# Residue replacements in a minibinder for an anti-sigma factor antagonist

The starting design, a 78-residue minibinder, lay against a largely helical face of its target, an anti-sigma factor antagonist from Eubacteriales.

Target sequence: MQIQTAKKQKTLRLKGEIDHHTAEALRRKMDKLIGDEQPDRLILDFSEVNLMDSSGIGLILGRYKKLKKNGAELCVTNLNRQIDKVFRLAGLYQIIKKVK

Starting design: SPLIQFGLSREERLEASATLAAYIDQIGPRRAAELSLDELMSELRDAAERLGYDADEEEWRFFRANAREFVRRALARQ

Predicted complex (target, then binder):
Amino acid sequence: MQIQTAKKQKTLRLKGEIDHHTAEALRRKMDKLIGDEQPDRLILDFSEVNLMDSSGIGLILGRYKKLKKNGAELCVTNLNRQIDKVFRLAGLYQIIKKVK
Amino acid sequence: SPLIQFGLSREERLEASATLAAYIDQIGPRRAAELSLDELMSELRDAAERLGYDADEEEWRFFRANAREFVRRALARQ
């Protein structure tokens, strides 16, 4: 008999602007959540995020790499038009899945 | 110009390339063009530490080998 462990999924709702002023603090919050919860899938919810710059791209890629090292995945959802364009132009959807 | 790969997989190259491009945009492409390669690498290490990007030896070699090409690409987009 084989018991399959349930996949642990966590959603983090992001808020405000993600830029060089906010990215480091957000990184620490995300790292604490990842360490404490050890999810198999982390979903970043952008519904309350209006603006993101290249610091945000760097932050997200660092978290993608961290999760991937542990066999977990990073997903994103609820991106507005501007942030969705940033993800597309930076090629992020090639490695980070957008979910409903 | 083709990028120097250093044994990275396709996914790893995509991740590293997007990361390097994002860091050069943060530094500012014109400022990055004015730095020596060693100074630019120091700025890239500072960005990686600040944003928690845990690069290994192959990824740092990838950054060093391709940084000037990515600066050129960033300037071309301005």
């Amino acid at each position: 008999m084989q018991i399959q462990t349930a996949k642990k999924q966590k959603t983090l709702r992001l808020k405000g602007e993600i830029d060089h002023h906010t990215a480091e603090a957000l990184r620490r919050k995300m790292d604490k959540l990842i360490g404490d919860e050890q999810p198999d899938r982390l979903i970043l919810d952008f519904s309350e995020v209006n603006l993101m710059d290249s610091s945000g791209i760097g932050l997200i890629l660092g978290r993608y790499k961290k999760l991937k090292k542990n066999g977990a995945e990073l997903c994103v959802t609820n991106l507005n038009r501007q942030i969705d364009k940033v993800f597309r132009l930076a090629g992020l959807y090639q490695i980070i899945k957008k979910v409903k | 110009s083709p990028l120097i790969q250093f044994g990275l997989s396709r996914e790893e190259r995509l991740e590293a390339s997007a990361t390097l491009a994002a860091y050069i945009d943060q530094i500012g492409p014109r400022r990055a063009a004015e730095l020596s390669l060693d100074e630019l690498m120091s700025e890239l290490r500072d960005a990686a530490e600040r944003l928690g990007y845990d690069a290994d030896e192959e990824e740092w070699r990838f950054f060093r080998a391709n940084a000037r090409e990515f600066v050129r690409r960033a300037l071309a987009r301005q």

The binder's first helix ran across target Ile57, Leu61, Tyr64 and Ile95. Its third helix and the following loop covered target Gly58 and Gly62, while acidic side chains paired with target Lys65, Lys68 and Lys69. All structures and effects on binding were computed from predicted complexes, not measured. Each design was compared with the best so far, called the baseline.

## p.Leu51Phe

Binder Leu51, in helix 3, rested against target Ala23 and Gly58. Phenylalanine was predicted to weaken binding greatly. The ring touched target Ser55 and Gly58, and binder Gln26 lost its hydrogen bond to target Ser54, suggesting that the bulk disturbed the fit.

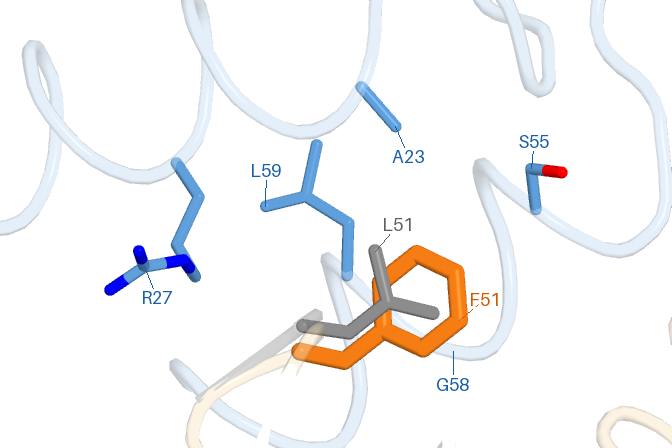
p.Leu51Phe, with the old side chain gray, the new one orange and target residues, including Ala23, Ser55 and Gly58, blue. Each close-up shows one of several predicted models, with close polar atoms joined by dashes; the discussion ignores those that don't recur across predictions.

## p.Leu51Glu

The same leucine was next replaced with glutamate, and predicted binding was about unchanged. Glutamate kept the contact with target Gly58 and hydrogen-bonded to the backbone of target Leu59, perhaps offsetting lost packing. Leucine stayed.

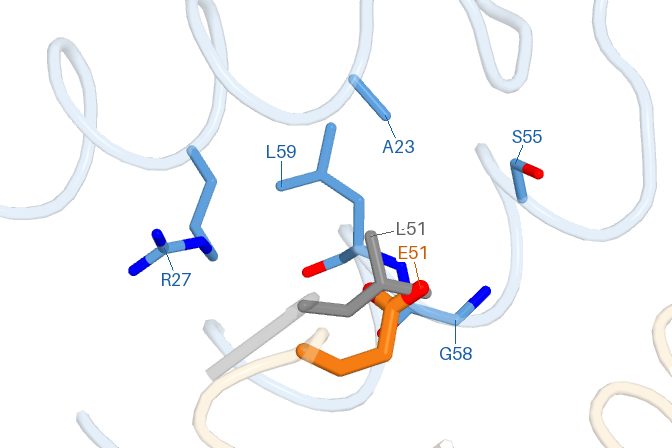
p.Leu51Glu near target Ala23, Gly58 and Leu59.

## p.Arg50Asp

The backbone of binder Arg50, in helix 3, hydrogen-bonded to target Arg27. Aspartate was expected to hurt badly. That bond disappeared, as did binder Gln26's contacts with target Ser54 and Ser55. Repulsion from nearby target Glu24 may have contributed.

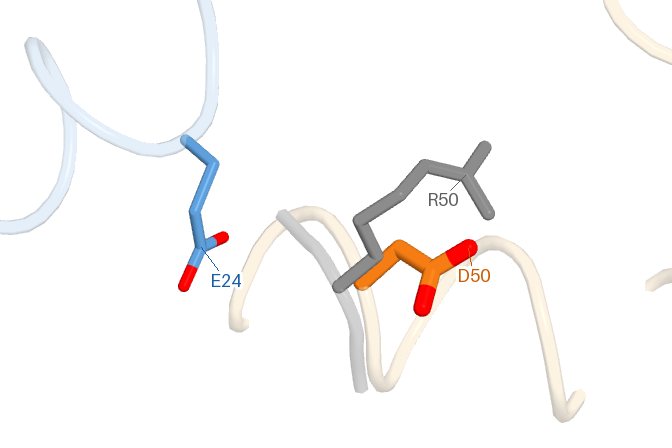
p.Arg50Asp beside target Glu24.

## p.Thr19Tyr

Binder Thr19, in helix 1, only grazed target Leu61. Tyrosine was predicted to be neutral and was not kept. It packed against target Gly58 and Leu61, but binder Glu15, Ala18 and Gln26 lost contacts, possibly cancelling the gain.

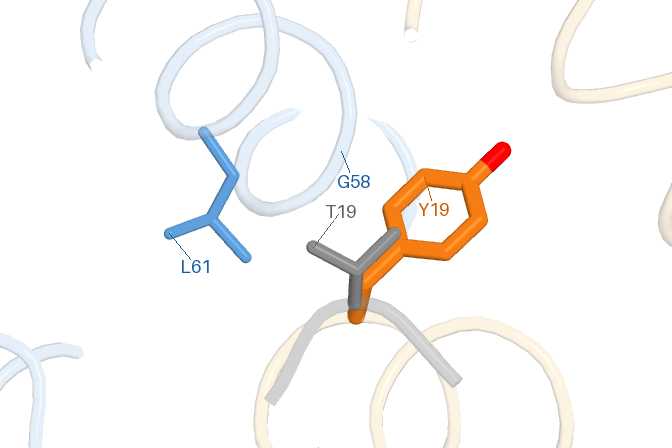
p.Thr19Tyr near target Gly58 and Leu61.

## p.Glu11Arg

Binder Glu11, in helix 1, formed a salt bridge with target Lys68. With arginine, predicted binding was much weaker. The bridge vanished, and binder Glu15 switched from target Lys65 to Lys68. A positive charge probably suited this lysine-rich edge poorly.

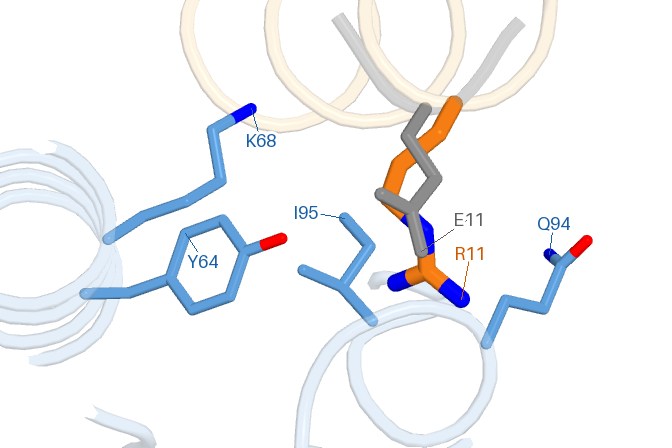
p.Glu11Arg among target Tyr64, Lys68, Gln94 and Ile95.

## p.Leu14Ile

Binder Leu14, in helix 1, lay against target Gln94 and Ile95. Isoleucine was predicted to strengthen binding and entered the baseline. It touched the same residues, so the contacts did not explain the gain.

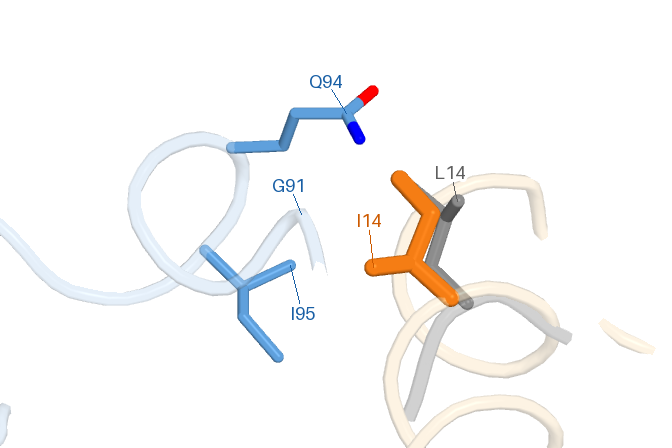
p.Leu14Ile beside target Gln94 and Ile95.

## p.Tyr53Phe

Binder Tyr53, in the loop, covered target Leu61, Gly62 and Lys65. Removing its hydroxyl was predicted to be strongly deleterious. Phenylalanine retained only target Gly62, and binder Glu15 lost its bridge to target Lys65. The hydroxyl may have helped position the ring.

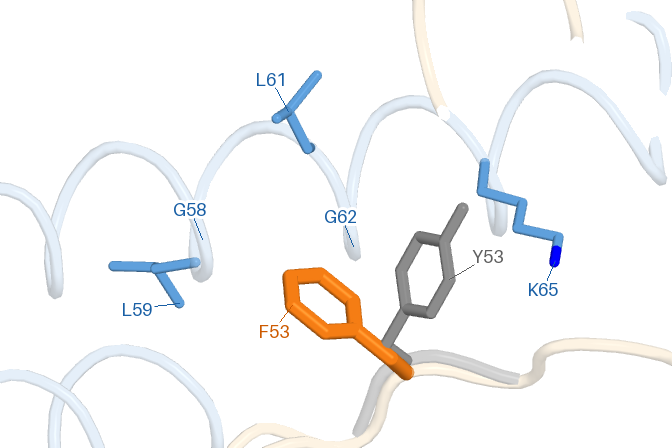
p.Tyr53Phe near target Leu61, Gly62 and Lys65.

## p.Glu15Leu

Binder Glu15, in helix 1, packed against target Tyr64 and Lys65, forming a salt bridge with the latter. Leucine was expected to help and was carried forward. It kept that packing and added target Leu61 and Ile95, while binder Arg50 gained a bridge to target Glu24. Covering this hydrophobic patch apparently outweighed the lost charge pair.

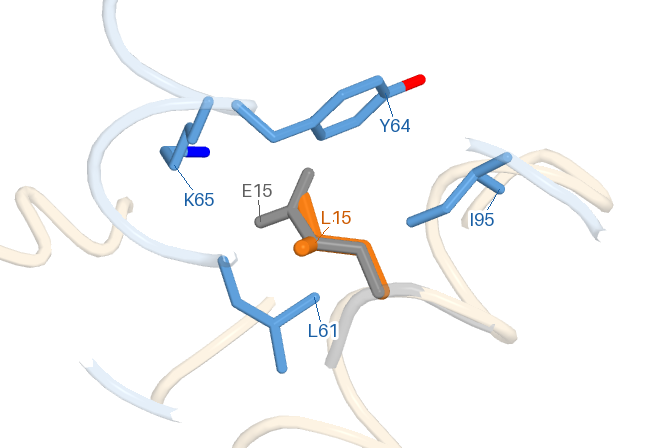
p.Glu15Leu among target Leu61, Tyr64, Lys65 and Ile95.

## p.Glu11Asp/p.Glu59Phe

Binder Glu11 paired with target Lys68 and touched Ile95; binder Glu59, in helix 4, paired with target Lys65. Replacing both was predicted to weaken binding severely. The binder could not be placed reliably, leaving no contacts to interpret, although disruption of both bridges was a plausible cause.

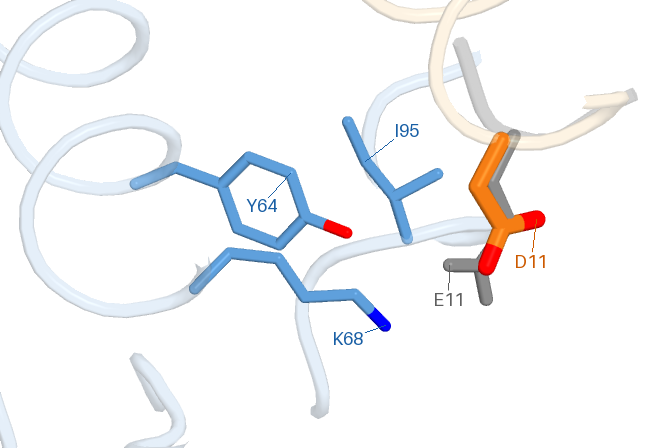
p.Glu11Asp with target Tyr64, Lys68 and Ile95.

## p.Ala18Leu/p.Arg50Phe

Binder Ala18, in helix 1, scarcely reached target Leu61, Ala90 and Leu92, while binder Arg50 engaged target Glu24 and Arg27. The pair of replacements was predicted to be beneficial and joined the baseline. Leucine nestled among target Leu61, Gly91, Leu92 and Ile95. Phenylalanine lay against target His20 and Glu24, keeping the backbone bond to Arg27. Added packing at either site could have explained the gain.

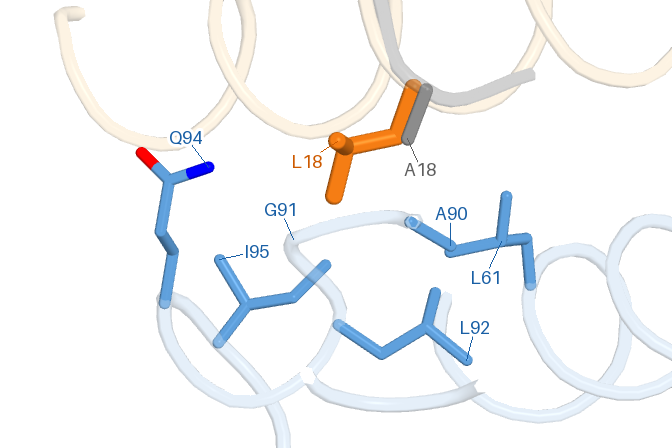
p.Ala18Leu among target Leu61, Gly91, Leu92 and Ile95.

## p.Glu11Leu/p.Ala55Asp

Binder Glu11 now hydrogen-bonded to target Tyr64 besides pairing with Lys68; binder Ala55, in the loop, brushed target Lys65. Predicted binding was far weaker with both replaced. Leucine made only glancing contact, aspartate made none consistently, and binder Leu15 and Tyr53 lost some packing. Neither replacement could be blamed alone.

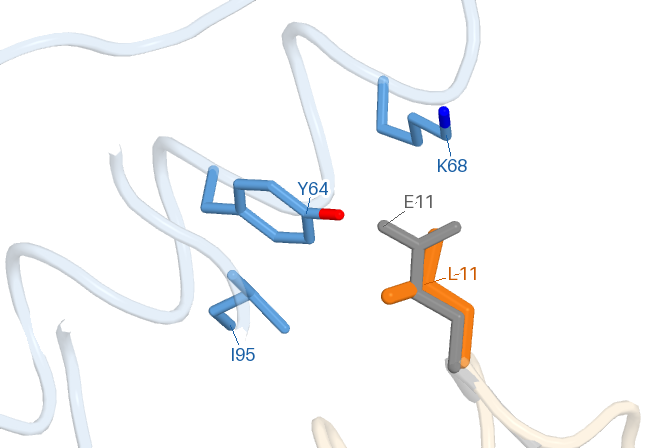
p.Glu11Leu near target Tyr64, Lys68 and Ile95.

## p.Leu18Phe

Binder Leu18 sat among target Leu61, Gly91, Leu92 and Ile95. Phenylalanine was expected to hurt considerably. It packed only against target Ala90 and Gly91, suggesting that the ring could not fit where leucine had.

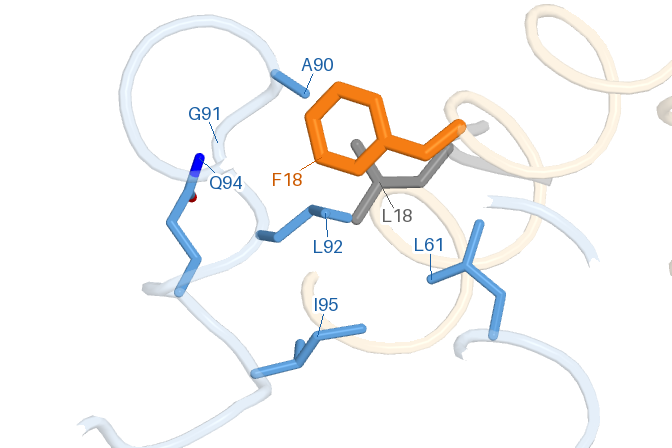
p.Leu18Phe near target Leu61, Ala90, Gly91 and Leu92.

## p.Leu15Ala/p.Asp25Ile

Binder Leu15 contacted target Leu61, Tyr64, Lys65 and Ile95; farther along helix 1, Asp25 skimmed target Ser54. This design was predicted to weaken binding. Alanine kept only target Tyr64, a loss that isoleucine's packing against target Ser54 probably could not repay.

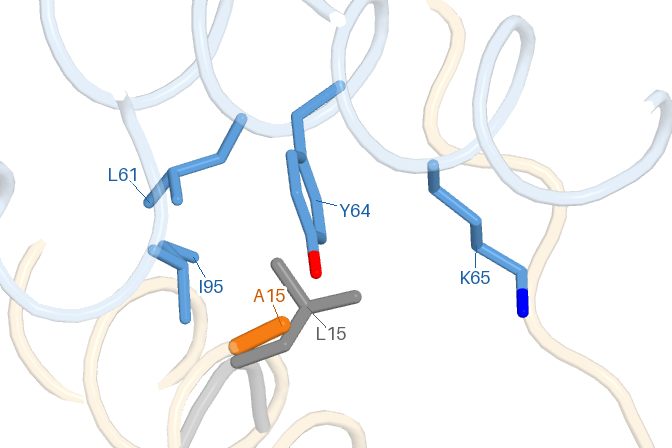
p.Leu15Ala with target Leu61, Tyr64, Lys65 and Ile95.

## p.Glu11Ile

Binder Glu11, the partner of target Tyr64 and Lys68, was changed to isoleucine. The replacement was predicted to be neutral, and glutamate remained. Isoleucine leaned on target Lys68, so nonpolar packing could apparently substitute for the polar bonds.

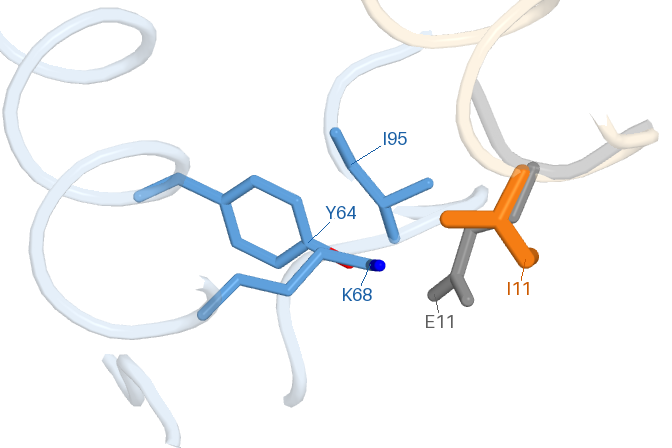
p.Glu11Ile beside target Tyr64 and Lys68.

## p.Leu15Val/p.Glu59Tyr

Binder Leu15 covered the hydrophobic patch, and binder Glu59 bridged to target Lys65. Together, the replacements were predicted to be highly deleterious. Valine reached only target Tyr64 and Ile95, and tyrosine touched target Lys65 without pairing charges. Binder Leu18, Phe50 and Tyr53 also lost contacts, suggesting wider loosening.

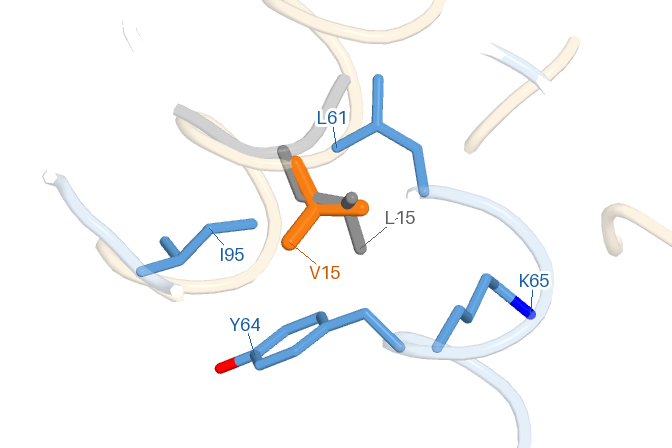
p.Leu15Val among target Leu61, Tyr64, Lys65 and Ile95.

## p.Ile14Pro

Binder Ile14 rested on target Gln94 and Ile95. With proline, predicted binding was weaker. Contact with target Gln94 was lost, as was binder Gln26's hydrogen bond to target Ser55. Proline lacks a backbone amide hydrogen and may have distorted helix 1.

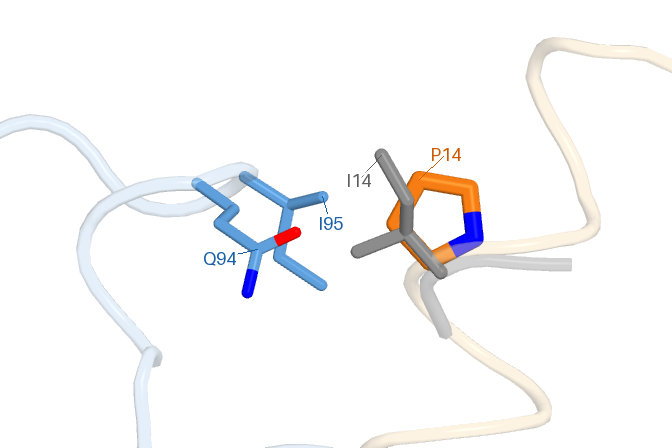
p.Ile14Pro beside target Gln94 and Ile95.

## p.Ala22Arg/p.Tyr53His

Binder Ala22, in helix 1, touched target Ile57, and binder Tyr53 spanned target Leu61, Gly62 and Lys65. The combination was expected to hurt greatly. Arginine hydrogen-bonded to target Ser54, and histidine to the backbone of target Gly58 and Gly62. However, histidine missed target Leu61 and Lys65, and binder Phe50 lost target Glu24 and Arg27. The new bonds seemingly could not compensate.

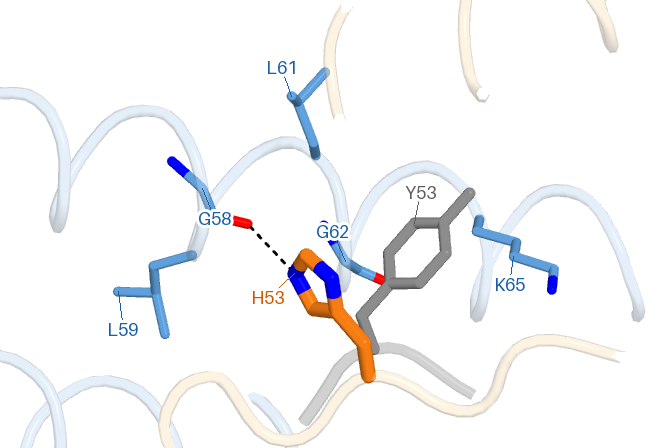
p.Tyr53His near target Gly58, Leu61, Gly62 and Lys65.

## p.Leu15Val/p.Asp25Phe

Binder Leu15 lay across the hydrophobic patch, whereas binder Asp25 hardly met target Ser54. Predicted binding was weaker after both were replaced. Valine again missed target Leu61 and Lys65, phenylalanine added no firm contact, and binder Ile14 lost target Ile95. Valine's shorter reach was a likely cause, though it was never tested alone.

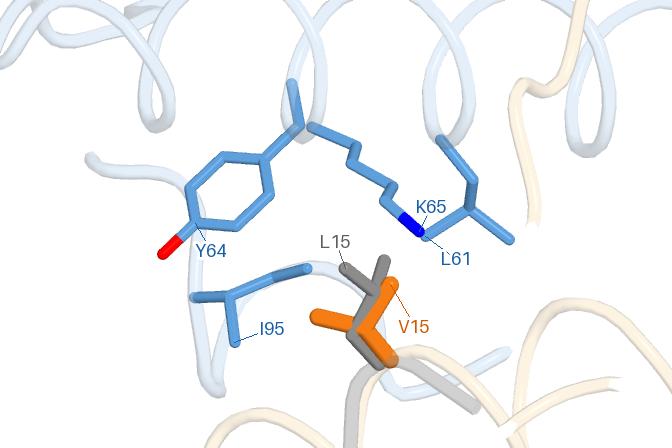
p.Leu15Val with target Leu61, Tyr64, Lys65 and Ile95.

## The final design and what the target favored

The best design carried p.Leu14Ile/p.Glu15Leu/p.Ala18Leu/p.Arg50Phe. Its interface was modelled with confidence, and its predicted binding was far stronger than the starting design's.

Final design: SPLIQFGLSREERILASLTLAAYIDQIGPRRAAELSLDELMSELRDAAEFLGYDADEEEWRFFRANAREFVRRALARQ

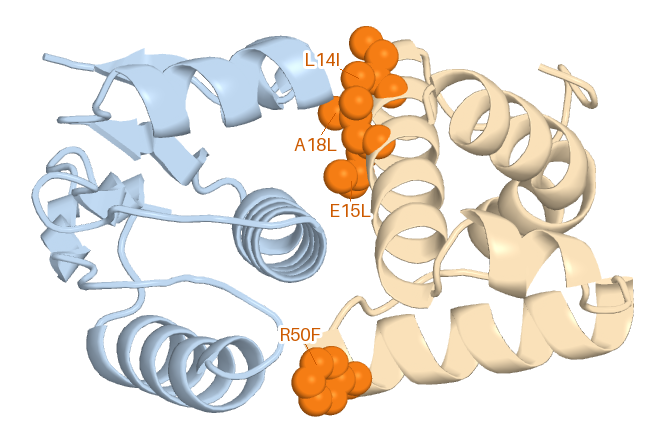
The final complex, with the target pale blue, the binder pale orange and the replaced side chains as orange spheres.

The predictions favored medium-sized aliphatic side chains on binder helix 1, facing the patch around target Leu61 and Ile95: isoleucine at 14 and leucines at 15 and 18. Elsewhere on the binder, they favored tyrosine at 53, accepted leucine or glutamate at 51, and supported phenylalanine at 50, which was introduced only alongside Leu18. Binder Glu11, Asp54 and Glu59 complemented the target's lysines, although isoleucine served about as well at 11.

The binder replacements to avoid, by these predictions, were phenylalanine at 18, 51 or 53, arginine at 11, aspartate at 50 and proline at 14. Designs that shortened Leu15 or made position 59 aromatic also fared poorly, always alongside another change. Overall, the modelled target preferred closely fitted hydrophobic packing bordered by acidic partners for its lysines.